# Side-chain changes in a minibinder against a FimD/PapC C-terminal domain

A phenylalanine on a valine-rich β-strand marks the binding site on the target, a FimD/PapC C-terminal domain-containing protein from *Acinetobacter baumannii*. Nothing here is measured: structures and binding effects alike are computational predictions.

Target sequence: MPTKNAVVKVKFDVVNGQNILASLKTADQQPLTLGAVIYNADKKNIGLVGLDGSAYITGAKPQETLVAKWGDDASEQCHFTLPALQPVNNGYAEAELNCVQ

Starting binder, 89 residues: SIKFDLDTKRRILTITGDNYTIRLPLEPDGKSSLKEQAFEKIARFIGNNLPPEDRDYPLNFDDGSIVDFRVSVKKDKDGTVEAVVRELN

Folding the sequences together gives this model.
Amino acid sequence: MPTKNAVVKVKFDVVNGQNILASLKTADQQPLTLGAVIYNADKKNIGLVGLDGSAYITGAKPQETLVAKWGDDASEQCHFTLPALQPVNNGYAEAELNCVQ
Amino acid sequence: SIKFDLDTKRRILTITGDNYTIRLPLEPDGKSSLKEQAFEKIARFIGNNLPPEDRDYPLNFDDGSIVDFRVSVKKDKDGTVEAVVRELN
């Protein structure tokens, strides 16, 4: 039987570029607006928000700040940062992310 | 700052940072405890996201108890990370 003082050791390669199945929420915990477009730091479109704040984001760099936009006004966008995540079963990570205005 | 919360009933490890909440399911198996599985995922998360150094954190359980642990991270020249989590109490 294991003792109370566990030791766990892992060895792995650092994540460099990642695909994320995100659940994007505002500060009030509401899903982000359907149709919002997600841009990376180079202003490239890397995702689109679907139902219930869900978005599949492709080719994101770890710890990169991303912007979701749903209009042209400064108030019609928010930003979020992706931590580096190990992929799950199908090669993408899953996360709930708070998008901050 | 990063918080680690383990829900043993739902078998979910929650990692909370300034702008993110990540919920990681843990597998029911007979080989390692939920605590050990959580430590494995914590080691991978810390090793991927923070510089190589030793850090202490509480693991907060759903019953209000706390298990303190230390994460030690080293990074090899080829980019390989070794992370060790040691329970402190």

The binder's sixth strand initially pairs with the target segment from Ala6 to that phenylalanine, Phe12. Its third strand and the preceding loop pair with target Glu96 and Asn98, while its first helix lies across target Val8, Val10, Phe12 and the Pro83–Gln86 loop. Every change is made in the binder. Each variant derives from the reference, the best design so far, and its changes are carried forward only where stated.

## 1. Arg86→Val

Arg86, on the sixth strand, rests against target Val7. Predicted engagement of the target by this variant wanes. Valine forms a backbone hydrogen bond with target Val8 but loses Val7, suggesting that arginine's long side chain provides useful packing.

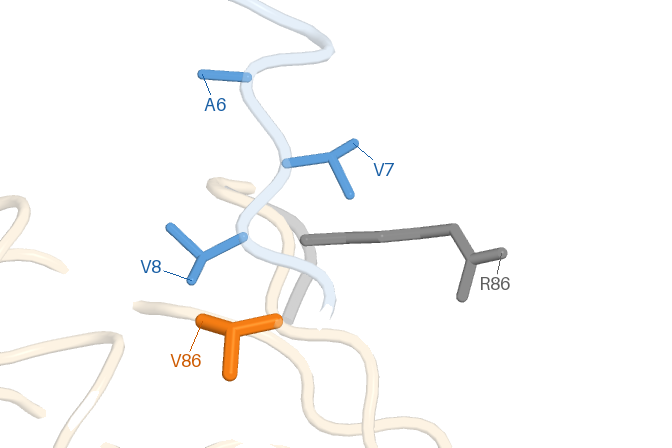
Arg86→Val, with the old side chain gray, the new one orange, and target Ala6, Val7 and Val8 blue. Only one of the repeated predictions is pictured each time, with dashes for its possible hydrogen bonds; the description keeps to bonds found in a majority of the models.

## 2. Asn48→Thr and Val84→Ile

Helical Asn48 touches target Phe12 and Ala84 and hydrogen-bonds to the Val15 backbone; Val84 touches target Lys9. This form is predicted to grip less tightly. Isoleucine keeps its contact, whereas threonine trades target Phe12 and Val15 for Gln86, plausibly a poor exchange.

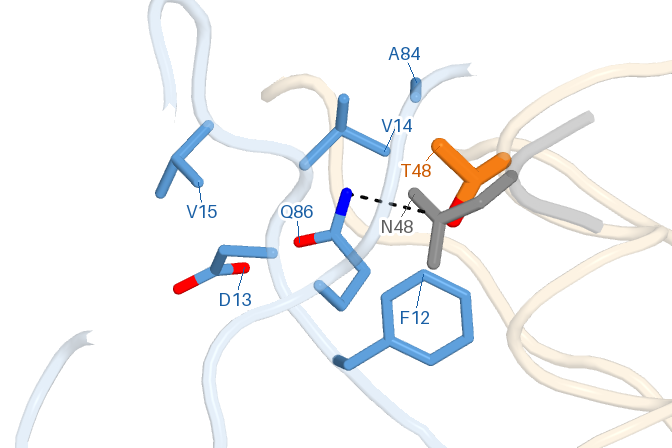
Asn48→Thr beside target Phe12, Val15, Ala84 and Gln86.

## 3. Asn19→Gln and Glu87→Gln

Asn19 pairs through its backbone with target Asn98, while Glu87 meets target Asn5 and Ala6. If we introduce both glutamines, we see far tighter predicted binding, and the variant becomes the reference. Both backbone pairings persist, and binder Thr21 now leans on target Glu96. These modest shifts do not explain so large a gain.

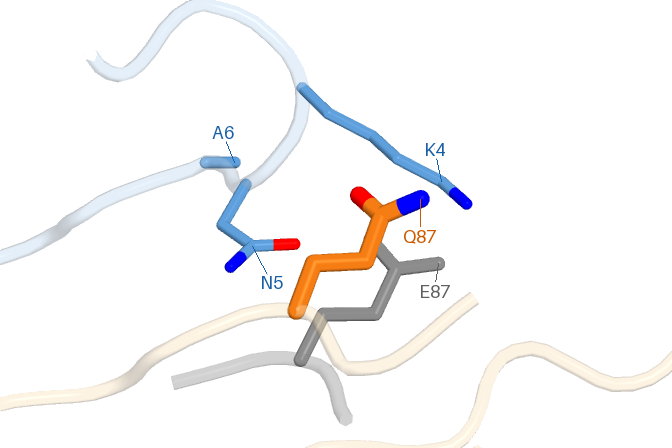
Glu87→Gln beside target Lys4, Asn5 and Ala6.

## 4. Glu82→Tyr and Arg86→Asp

In the reference, these strand residues touch target Lys11 and Val7, respectively. The prediction classes the pair as strongly affinity-reducing. Tyrosine shifts to target Lys9, and aspartate only grazes Val7. Removing an acid near the target's lysines and shortening residue 86 may both contribute.

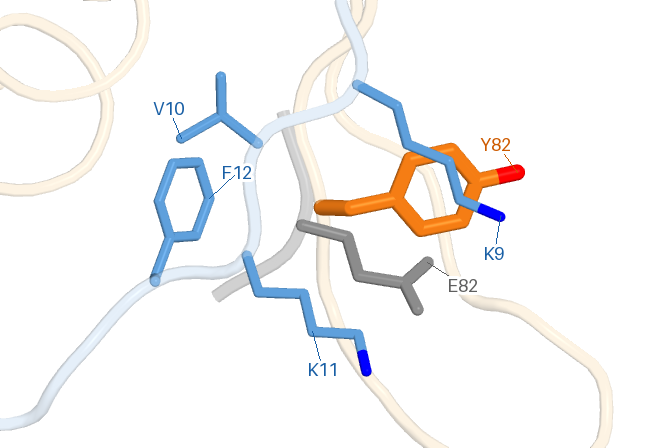
Glu82→Tyr beside target Lys9 and Lys11.

## 5. Gln19→Asn and Ile46→Ala

Gln19 pairs with target Asn98; helical Ile46 has no lasting target contact. Modelled engagement falls sharply. Asparagine loses the backbone pairing, although it makes that bond in the starting design. Alanine stays off the interface but may weaken the helix's internal support.

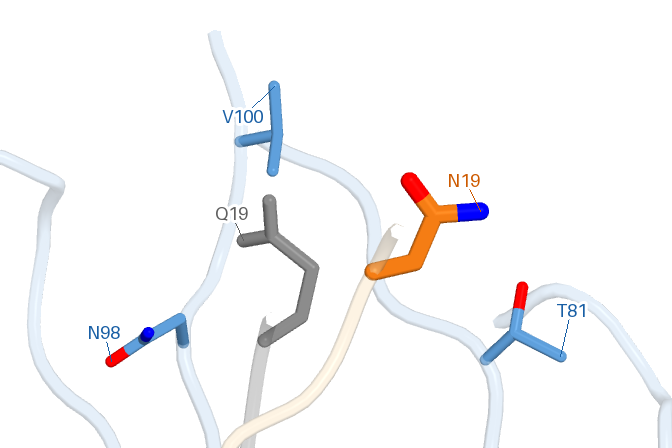
Gln19→Asn beside target Thr81, Asn98 and Val100.

## 6. Asp18→Lys and Tyr20→Phe

Loop residue Asp18 brushes target Asn98, and Tyr20 lies against target Pro83. The resulting binder is expected to hold less tightly. Lysine finds no stable partner, while phenylalanine retains Pro83. Either the charge reversal or the missing hydroxyl could be responsible.

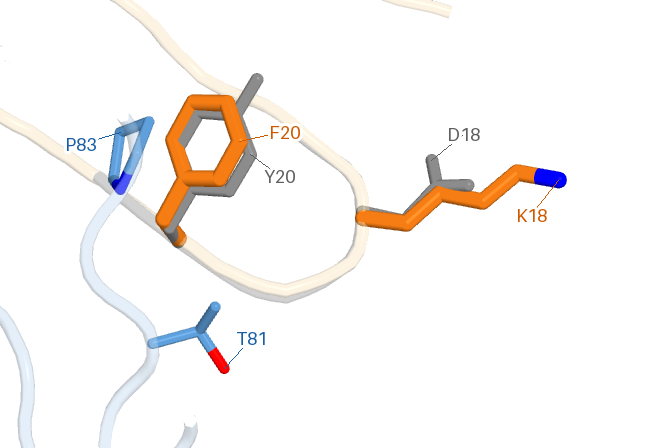
Tyr20→Phe and Asp18→Lys with target Thr81 and Pro83, the old binder superimposed on the new pose.

## 7. Val81→Ile and Val85→Ile

Val81 touches and pairs with target Phe12; Val85 pairs with target Val8. With both isoleucines introduced, predicted binding is far looser. No reliable arrangement of the complex emerges, so crowding along the paired strand is only a conjecture.

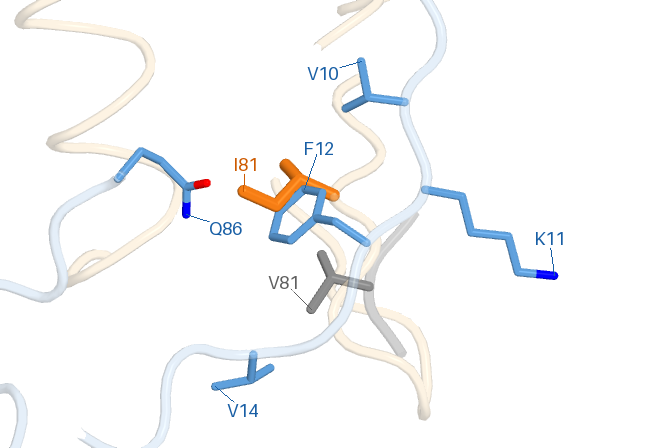
Val81→Ile overlaid on the reference pose near target Val10, Phe12 and Val14.

## 8. Phe45→Leu and Val81→Tyr

Helical Phe45 contacts target Pro83, and Val81 adjoins target Phe12. This combination is computed to reduce affinity greatly. The binder cannot be placed with confidence; tyrosine may be too bulky, or the helix may need its aromatic ring.

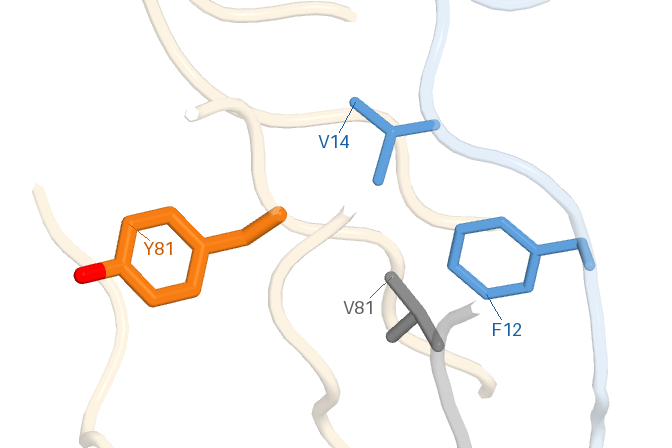
Val81→Tyr overlaid on the reference pose near target Phe12 and Val14.

## 9. Arg44→Trp

Arg44 reaches from the helix to target Val10, Phe12 and Gln86. Predicted engagement intensifies, and tryptophan enters the reference. It spans target Phe12, Val15, Ala84, Leu85 and Gln86. Its broad ring probably suits this largely nonpolar surface better than a flexible, charged side chain.

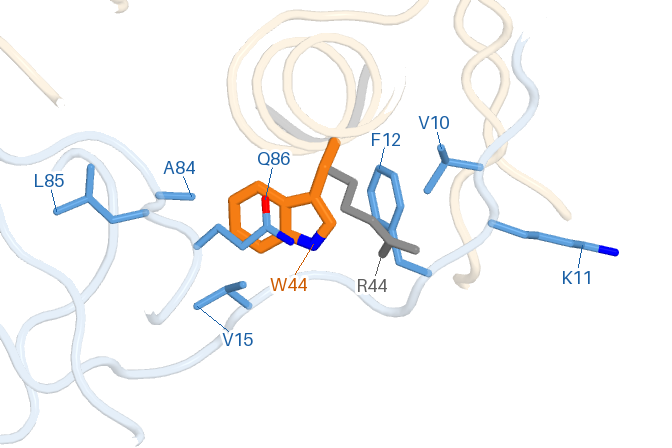
Arg44→Trp among target Phe12, Val15, Ala84, Leu85 and Gln86.

## 10. Ile22→Asp and Arg86→Pro

Ile22, on the third strand, touches target Leu85; Arg86 touches target Val7. This form has a much weaker predicted grip, and its position is unresolved. Proline lacks a backbone NH and may disrupt the strand, while aspartate would bring charge against a leucine.

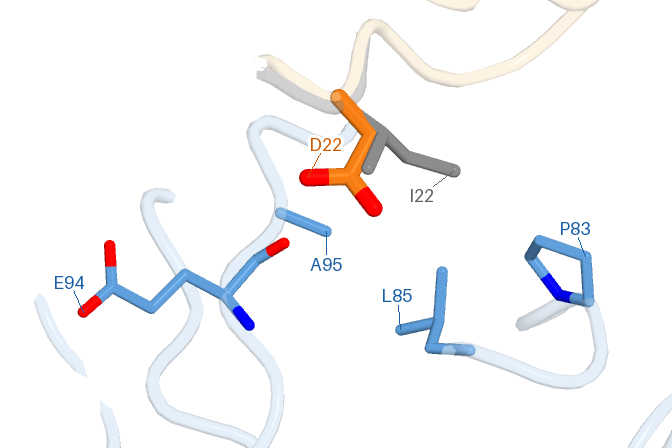
Ile22→Asp overlaid on the reference pose near target Leu85 and Glu94.

## 11. Lys41→Ala and Val81→Ile

Helical Lys41 skims target Gln86, and Val81 sits against target Phe12. Introducing both changes gives looser modelled binding. Alanine still skims Gln86, while isoleucine keeps the pairing and adds target Val14. The contacts leave the decline unexplained.

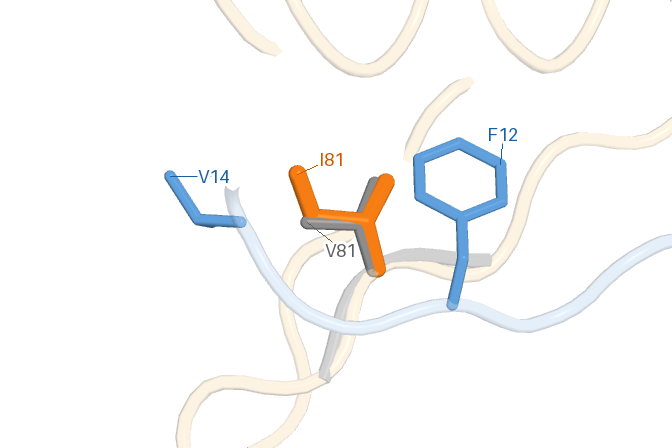
Val81→Ile beside target Phe12 and Val14.

## 12. Ile22→Gln and Val84→Thr

Ile22 contacts target Leu85, and Val84 target Lys9. The variant is classed as affinity-enhancing in the prediction and becomes the reference. Glutamine keeps Leu85 and hydrogen-bonds to the target backbone at Gln86 and Glu94, while binder Gln19 gains contacts with target Phe80 and Thr81. Threonine makes little contact, so Gln22's bonds are the likelier cause, though the two changes are not separated.

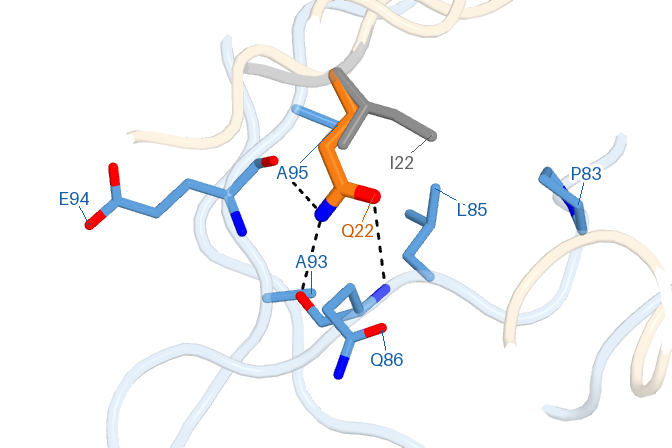
Ile22→Gln beside target Leu85, Gln86 and Glu94.

## 13. Asp56→Leu and Gly79→Asn

Of these loop residues, Asp56 has no persistent target contact, while Gly79 pairs with target Val14. Computed engagement strengthens, and both changes are carried forward. The contacts are unchanged and offer no explanation; an effect on the binder's own conformation is possible.

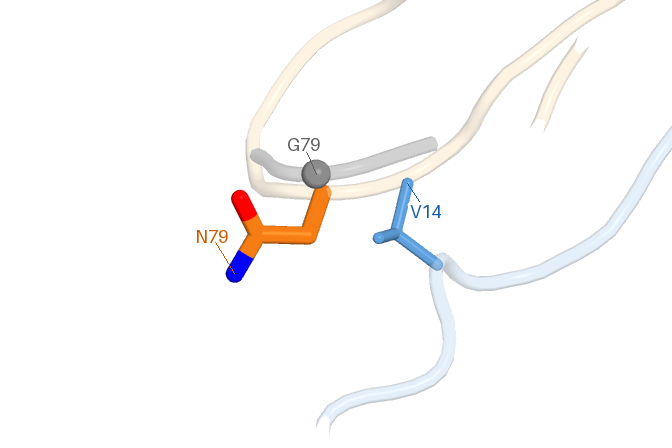
Gly79→Asn beside target Val14.

## 14. Glu40→Asp and Asn49→Trp

On the helix, Glu40 covers target Val8 and Val10, while Asn49 touches target Pro83 and Ala84, bonding to the latter's backbone. This form is predicted to grip far less tightly. No dependable complex results; aspartate may be too short, or tryptophan too large beside the target loop.

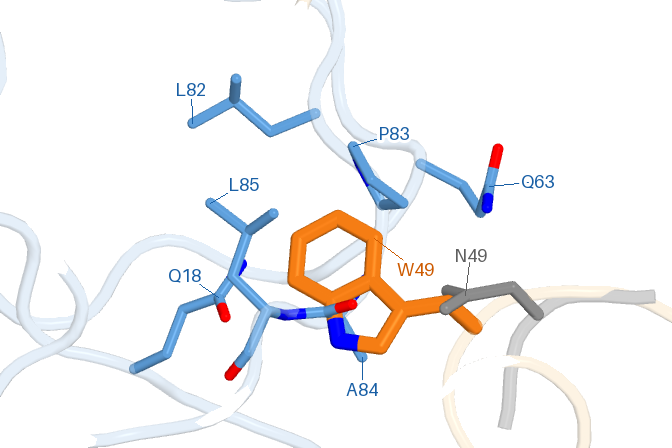
Asn49→Trp overlaid on the reference pose near target Gln63, Pro83 and Ala84.

## 15. Gln19→Glu and Arg86→Glu

Gln19 touches target Phe80 and Val100 and bonds to Thr81 and Asn98; Arg86 meets target Val7. If we introduce both glutamates, predicted binding loosens. Glu19 preserves its contacts, but Glu86 scarcely reaches Val7. That lost packing, or the added negative charge, may account for the decline.

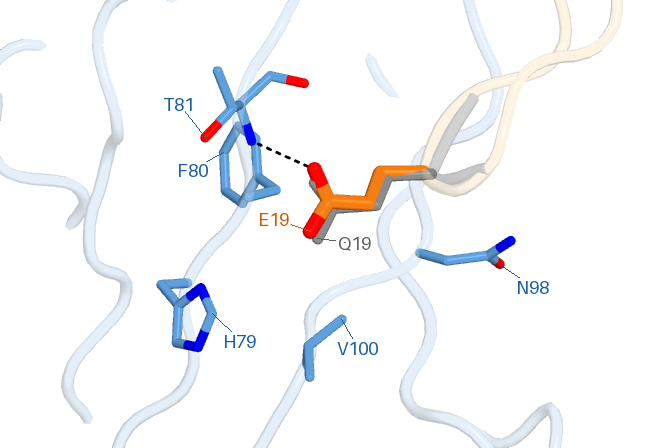
Gln19→Glu among target Phe80, Thr81, Asn98 and Val100.

## 16. Leu24→Ala and Glu36→Tyr

Strand residue Leu24 touches target Gln86, and helical Glu36 touches target Val8. The pair is computed to be roughly affinity-neutral, and the reference stands. Both replacements keep those partners, suggesting tolerant positions or effects that cancel.

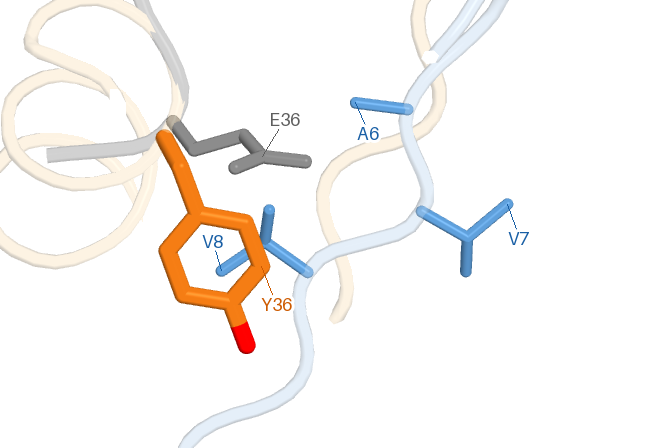
Glu36→Tyr beside target Ala6, Val7 and Val8.

## 17. Trp44→Phe and Phe45→Glu

Trp44 bridges target Phe12, Val15 and the Ala84–Pro87 stretch, while Phe45 meets target Pro83. Predicted engagement weakens. The smaller ring retains only target Phe12, Val15 and Gln86, and glutamate hardly reaches Pro83. Reduced coverage of the target loop is the likely cost.

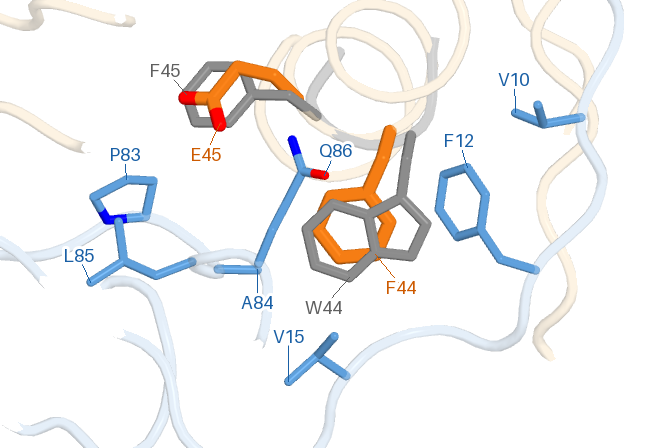
Trp44→Phe and Phe45→Glu beside target Phe12, Val15 and Pro83–Gln86.

## 18. Tyr20→Phe and Leu88→Phe

Tyr20 rests on target Pro83; Leu88, near the binder's end, brushes target Asn5. The modelled grip of this form is far weaker, with no trustworthy geometry to interpret. Both variants carrying Phe20 fare worse, hinting that the hydroxyl matters, but neither isolates it.

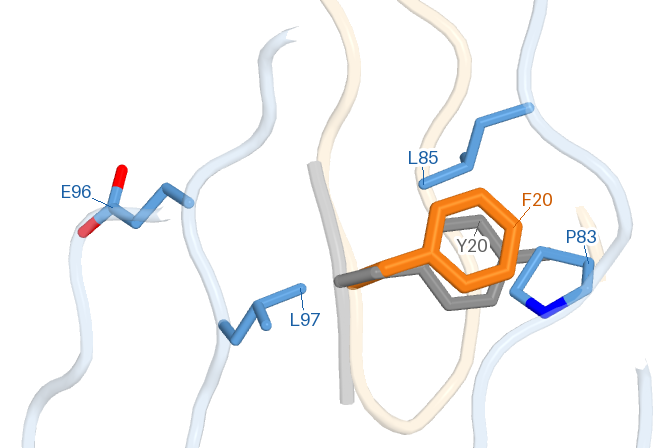
Tyr20→Phe overlaid on the reference pose near target Pro83, Leu85 and Leu97.

## 19. Phe39→Leu and Asn48→His

Phe39 covers target Ala6 and Val8; Asn48 touches target Phe12 and Ala84 and bonds to the Val15 backbone. With these helix changes, we see much looser predicted binding. Leucine loses Ala6, and histidine touches Val15 without the hydrogen bond. Both losses may matter.

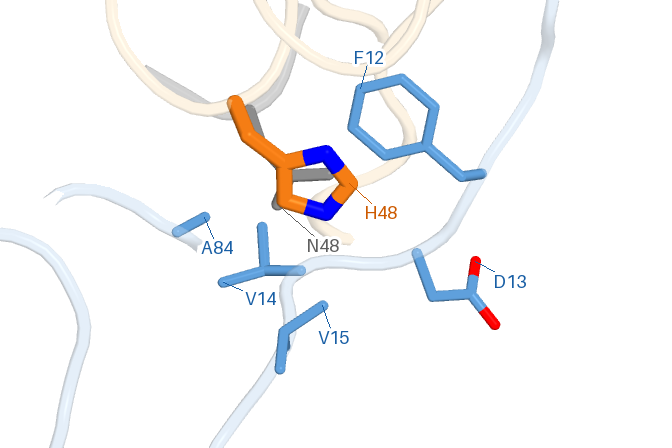
Asn48→His beside target Phe12, Val15 and Ala84.

## The final design and what the predictions favor

Variant 13 is the best overall and is predicted to bind far better than the start, with a confidently modelled interface. It carries Asn19→Gln, Ile22→Gln, Arg44→Trp, Asp56→Leu, Gly79→Asn, Val84→Thr and Glu87→Gln.

Final sequence: SIKFDLDTKRRILTITGDQYTQRLPLEPDGKSSLKEQAFEKIAWFIGNNLPPEDRLYPLNFDDGSIVDFRVSVKKDKDNTVEATVRQLN

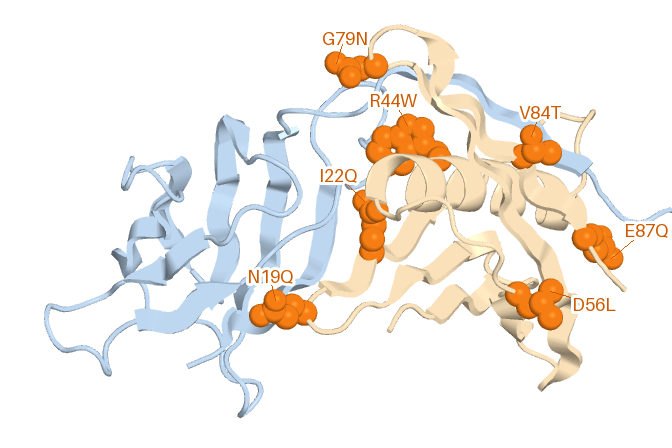
The final complex, with the target pale blue, the binder pale orange and side chains that differ from the start as orange spheres.

The predictions favor a binder that pairs with two target strands and covers the nearby nonpolar surface with a helix. Binder positions 79, 81, 83, 85 and 87 supply backbone bonds along target Val14 to Ala6, while positions 19 and 21 pair with target Asn98 and Glu96, the latter also salt-bridged by binder Arg23.

On the helix, tryptophan at 44, bridging target Phe12 and the loop around Leu85, is the only gain traced to a single change. Paired changes suggest a preference for aromatic rings at binder positions 39 and 45, tyrosine at 20, compact valines at 81 and 85, and amides able to bond to the target backbone at 19, 22, 48, 49 and 87. Positions 24 and 36 appear more permissive.

The predictions disfavor replacing binder Arg86 with valine and, on the evidence of paired changes, proline at 86, acids at 22, 45 or 86, and added bulk at 49, 81 or 85.